The target was pyrophosphatase.

Target sequence: MNLANLINKQCSRDPSEVLTEEQAMSLWGEREVARQAAQNMALGVAAVGKLLANVGTEGEVGQETSERLGWFLEEIGGAIFMLVELEQVCTERINRQKERKQGEVPA

Starting minibinder sequence: DPEELAEEFEEELREARKDADDVPDEFLDRLFERFAYVFRDFSEIADDSGNPELIELAIEVFFFFGEVFKRLGRLTKIRKEEEEED

Modelled complex:
Amino acid sequence: MNLANLINKQCSRDPSEVLTEEQAMSLWGEREVARQAAQNMALGVAAVGKLLANVGTEGEVGQETSERLGWFLEEIGGAIFMLVELEQVCTERINRQKERKQGEVPA
Amino acid sequence: DPEELAEEFEEELREARKDADDVPDEFLDRLFERFAYVFRDFSEIADDSGNPELIELAIEVFFFFGEVFKRLGRLTKIRKEEEEED
């Protein structure tokens, strides 16, 4: 799976499309999984940051480890951004479904 | 315990890969590889230090990224099911 392709598929979907119950449940599930993955990535980065800060008092992080950490943080930052975008697209579509029901209420 | 934690992490990834084994996922594979190198390096530092606070932080890192990989594997599975329905 390419995460960018997943976001692009959701972004290109017709925003006026009426979702079936199965499609809406799948969309809700996708939103929740994306949200949880991004939340755990953020918490994992915080834990890595704590570990890195405390390692500095016990010993030095080698050049090779620093380079690997740099590449890892780059990947994680991009992943968090894309997962948040996916969650937002899913949320927007879910809210549009709710607004259609609210639009049925007399003014 | 870093060694026990690493074994649990490998098992969780093996299970997630079974769930997504017919999907080429360069992103998931790249993310896992980069995490594994970083986690191994810090786990070794924590273990060599003998500092229980560093070991606990390494366990925390493993826990959160374990949850990440489980969710990314599940997300891949959801998308495969939608593609097959068309």

All structures and binding outcomes described here were computed from models of the complex, not measured.

## Variant 1: R34A/D41N

The binder with R34A/D41N was a weaker predicted hit than the reference, meaning the best design so far, initially the starting sequence. In binder helix 2, R34 had lain against target W71 and F72, hydrogen-bonded to the W71 backbone and formed a salt bridge with E75. Binder D41 had paired with target R68. Neutralizing both charges plausibly cost these bridges, but the variant could not be placed reliably, and neither edit could be blamed alone. Both were dropped.

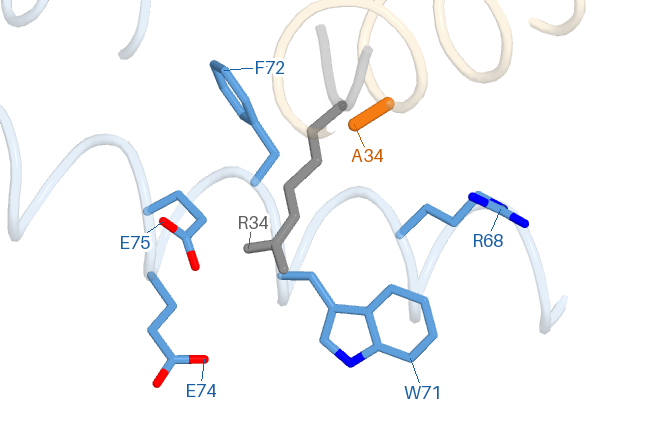
R34A near target W71, F72 and E75, with the old side chain gray, the new one orange and target residues blue. Dashes in these pictures mark polar contacts in a single prediction; the text follows the consensus of the predictions, so the two can differ.

## Variant 2: E60D

When the binder took on E60D, its predicted engagement with the target was impaired. E60, in binder helix 3, had touched target A47 and formed a salt bridge with K50. Aspartate kept the charge but was one methylene shorter, so reach may have mattered, although no dependable complex emerged to confirm this. E60 stayed.

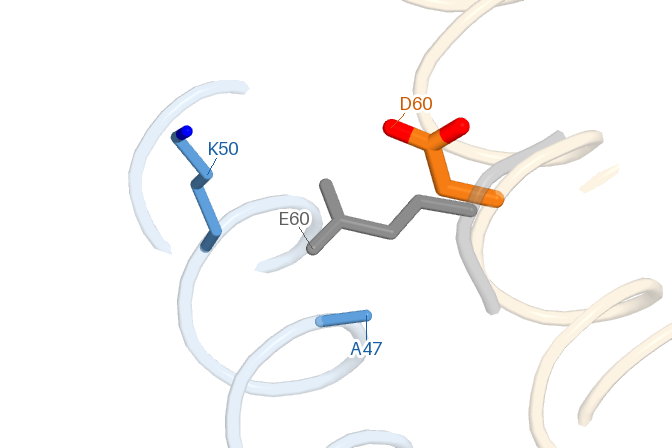
E60D beside target A47 and K50.

## Variant 3: I78M

Of the reference and the I78M variant, the better predicted binder was the variant. Isoleucine, late in binder helix 3, had only grazed the target, whereas methionine settled against target G29 and E30. Its longer, flexible chain probably reached the helix surface left exposed by glycine. Although binder R79 lost a contact with target K9, I78M was carried forward.

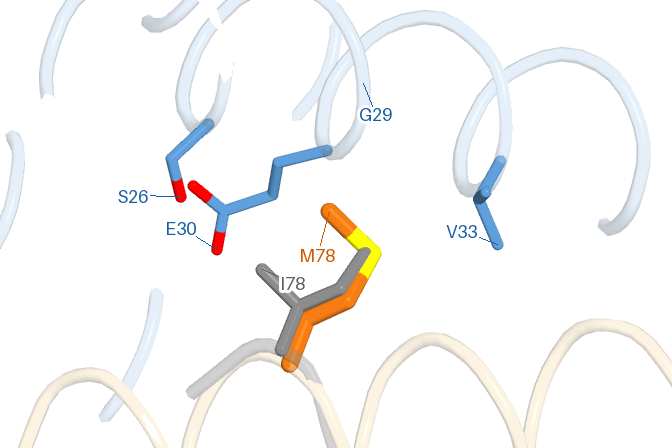
I78M with target S26, G29, E30 and V33.

## Variant 4: I45R

Following I45R, the binder was expected to bind far less tightly than the reference. I45, in binder helix 2, had made a nonpolar contact with target V55. A long, charged arginine was presumably a poor partner for valine, though the variant's placement remained uncertain. The edit was discarded.

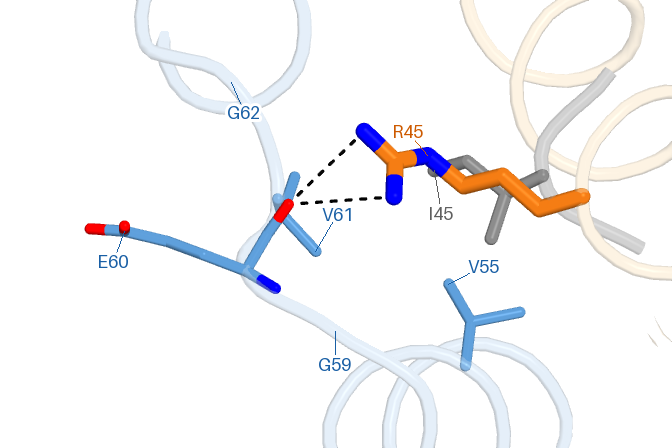
I45R near target V55 and residues G59 to G62.

## Variant 5: R34A/F64Y

The main point about R34A/F64Y was that it weakened the predicted interaction. Binder A34 still touched target F72 but lost arginine's contacts with W71 and E75, and binder R30 and L31 no longer rested against E75. In binder helix 3, Y64 covered target L43 and G44 as phenylalanine had. The visible losses clustered around position 34, but a cost from the added hydroxyl could not be excluded. Neither edit was kept.

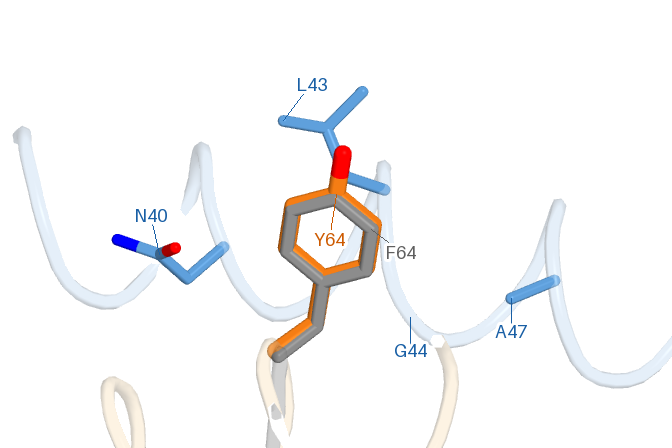
F64Y with target N40, L43, G44 and A47.

## Variant 6: L75V/R79Y

The binder with L75V/R79Y was a far weaker predicted hit than the reference. In binder helix 3, L75 had contacted target L6, E30 and L86, while binder R79 had touched L6 and paired with E30, close to the like charge of target K9. Valine may have been too short or tyrosine too bulky, but with simultaneous edits and no trustworthy structure, the cause stayed unresolved. Both were dropped.

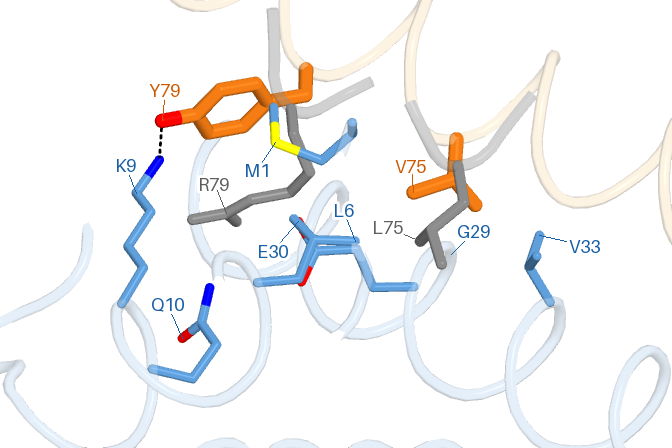
L75V/R79Y among target L6, K9, Q10, E30 and V33.

## Variant 7: V68T

When the binder took on V68T, its predicted engagement was roughly preserved. Valine in binder helix 3 had met target N40 and M41. The similarly shaped threonine lost the N40 contact but stayed against M41 and hydrogen-bonded to its backbone, perhaps offsetting the cost of burying a hydroxyl. With no clear gain, the reference stood.

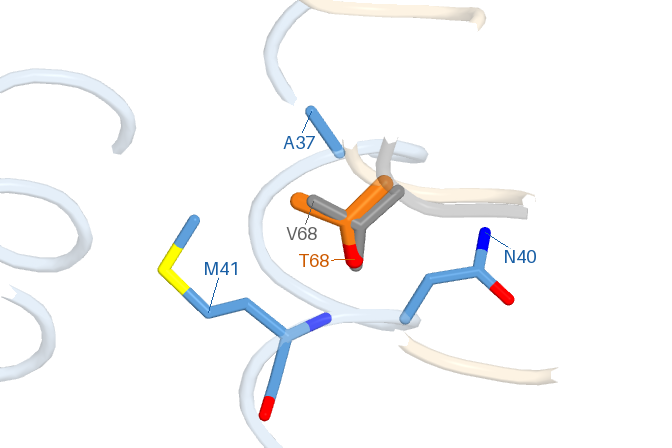
V68T beside target A37, N40 and M41.

## Variant 8: A58L

Between the reference and the A58L variant, the prediction favored the variant. Alanine in binder helix 3 had scarcely reached target L51, whereas leucine nestled against it, probably filling spare room in a hydrophobic patch. Elsewhere, binder L31 gained contact with target F72, and binder L75 lost target L86. A58L joined I78M in the reference.

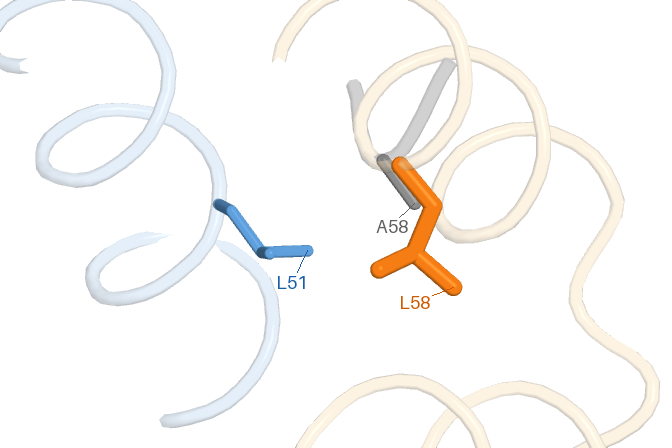
A58L next to target L51.

## Variant 9: F42H

Following F42H, the binder was expected to bind far less tightly. F42, in binder helix 2, had sat among target L51, L52, V55, T65 and L69. The variant was modeled in a different arrangement, with H42 against target V33, Q36 and A37. This suggested that the largely hydrophobic site accommodated a polar ring poorly. F42 was retained.

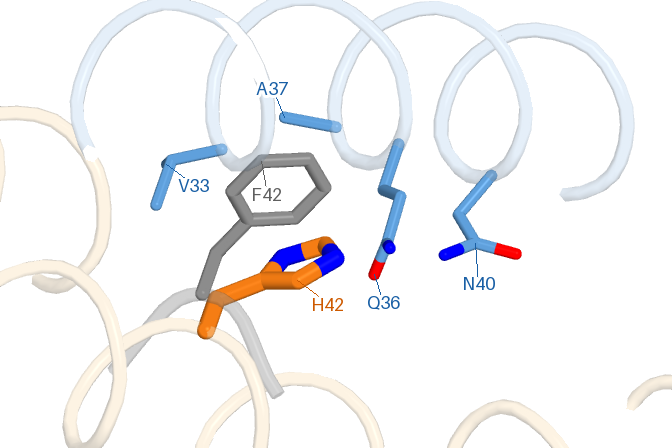
F42H near target V33, Q36, A37 and N40, with the old binder laid onto the new pose.

## Variant 10: F42M/R74V

The net effect of F42M/R74V was to weaken the predicted interaction. Of phenylalanine's target partners, binder M42 kept only L51, while V74 in binder helix 3 touched target V33 as arginine had. Loss of the broad aromatic ring was the likelier cause, although the edits were not tested separately. Neither was adopted.

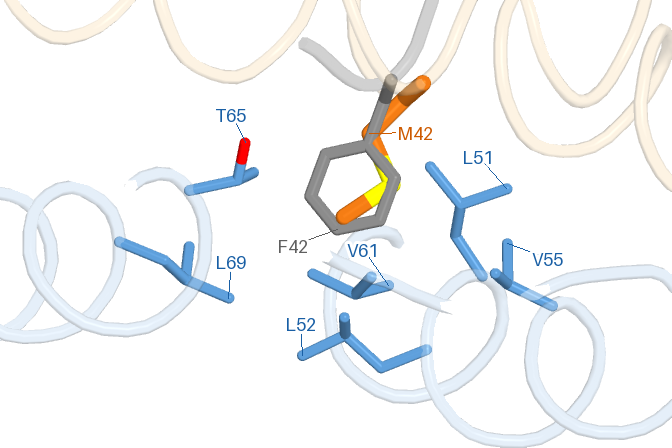
F42M with target L51, L52, V55, T65 and L69.

## Variant 11: F65M

The binder with F65M was a weaker predicted hit than the reference. Methionine in binder helix 3 kept the contacts with target F72 and I76 but lost G44. Binder L31 also lost target I76, and binder F42 lost target T65 and L69, so the ring may have supported the neighboring helix as well. F65 stayed.

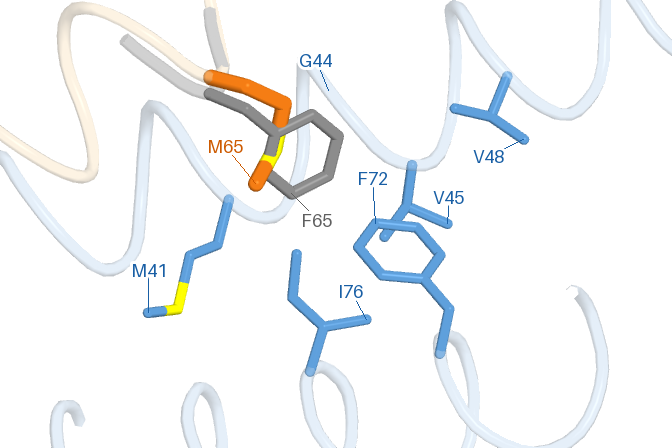
F65M among target G44, V48, F72 and I76.

## Variant 12: F64L

When the binder took on F64L, its predicted engagement was severely impaired. Leucine in binder helix 3 still met target L43 and G44, while binder E67 lost target N40 and binder L75 regained target L86. These modest changes did not explain so large a drop, though a flat ring may have covered the surface at glycine better. The edit was discarded.

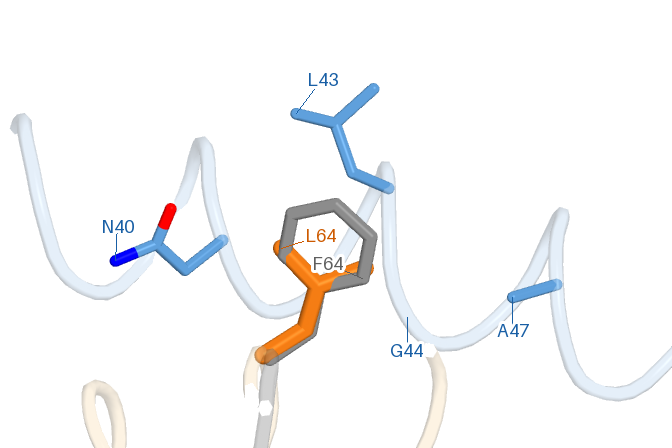
F64L with target N40, L43, G44 and A47.

## Variant 13: V61M/E83R

Of the reference and the V61M/E83R variant, neither was clearly the better predicted binder. Both edits lay in binder helix 3. M61 kept target V48 and exchanged A47 for L51, while binder R83 gave up glutamate's salt bridge with target K9 and found no stable partner. The edits may each have been neutral or may have canceled out. The reference was unchanged.

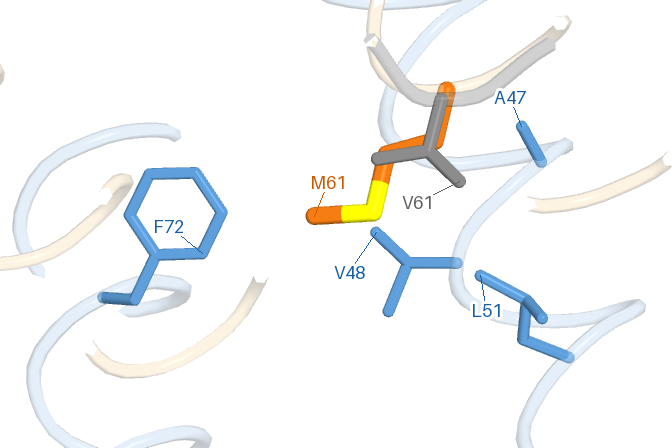
V61M near target A47, V48, L51 and F72.

## Variant 14: V38Y

Following V38Y, the binder was expected to hold the target far less tightly. V38, in binder helix 2, had fitted against target R68, L69 and F72. The much larger tyrosine probably crowded this site, although no reliable arrangement was found for the variant. V38 was retained.

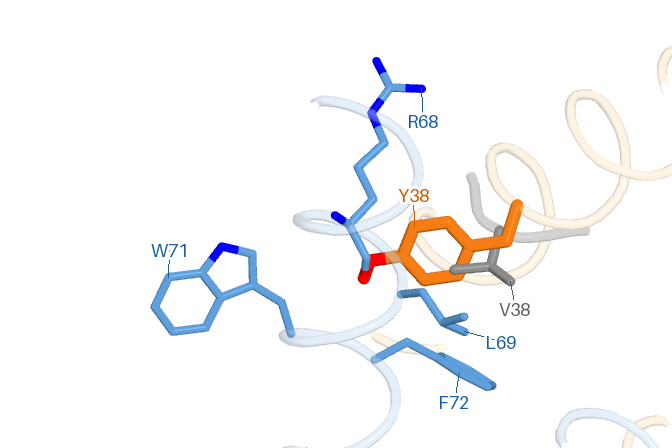
V38Y among target R68, L69, W71 and F72.

## Variant 15: R71N/R79L

The main point about R71N/R79L was that it strengthened the predicted interaction. In binder helix 3, N71 stayed against target Q36 and A37, lost V33, and hydrogen-bonded to N40 instead of Q36. Binder L79 kept target L6 and added I7, Q10 and E30, while removing a positive charge near target K9. Farther away, binder D25 gained a hydrogen bond to the target L3 backbone, and binder F27 traded target E75 for A4 and M82. Better packing and less repulsion were plausible causes, but neither edit could be credited alone. Both entered the reference.

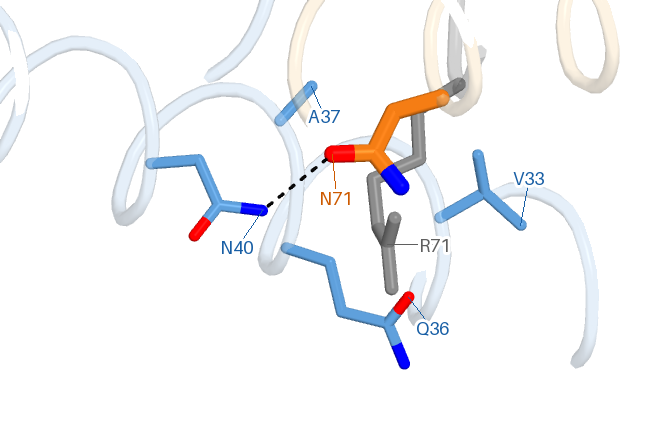
R71N with target V33, Q36, A37 and N40.

## Variant 16: R34M

The binder with R34M was predicted to be a hit comparable to the reference. Methionine in binder helix 2 lay along target W71, F72 and E75 without arginine's hydrogen bond or salt bridge. Binder D41 lost its bridge to target R68, while binder F39 gained target V48 and L51. Nonpolar packing apparently compensated for the lost polar contacts, but the edit was not carried forward.

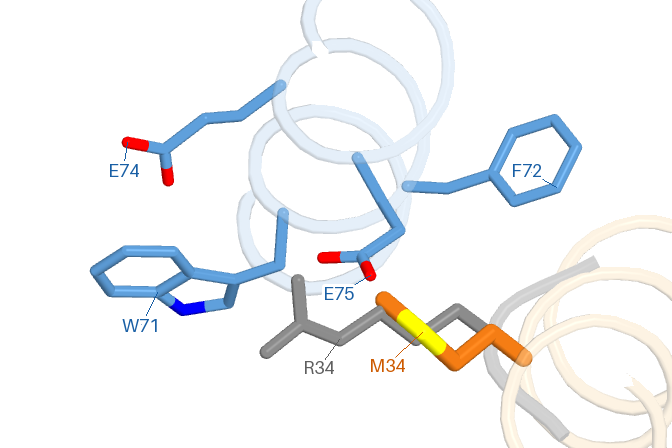
R34M beside target W71, F72, E74 and E75.

## The resulting design

The best design carried A58L/R71N/I78M/R79L. It was predicted to bind far better than the starting sequence, and its interface was modeled with confidence.

Final sequence: DPEELAEEFEEELREARKDADDVPDEFLDRLFERFAYVFRDFSEIADDSGNPELIELLIEVFFFFGEVFKNLGRLTKMLKEEEEED

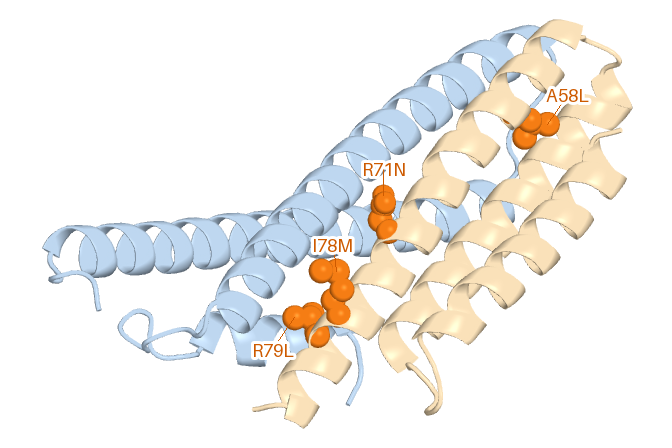
The final complex, with the target pale blue, the binder pale orange and the side chains of A58L/R71N/I78M/R79L as orange spheres.

The predictions favored a closely fitted hydrophobic face on binder helices 2 and 3. Phenylalanine was preferred to every replacement tried at binder positions 42, 64 and 65, alongside a compact valine at 38 and a nonpolar isoleucine at 45. Longer nonpolar side chains helped where the originals fell short, namely leucine at 58 against target L51 and methionine at 78 against target G29 and E30. Asparagine at binder position 71 and leucine at 79 were favored as a pair. Glutamate was preferred to aspartate at 60, whereas 34 accepted arginine or methionine and 68 accepted valine or threonine.

The predictions weighed most heavily against a bulky ring at binder position 38, a polar ring at 42, arginine at 45, leucine at 64 and the combination L75V/R79Y. Overall, they favored filling loosely packed sites while keeping the shape and nonpolar character of the side chains already seated against the target.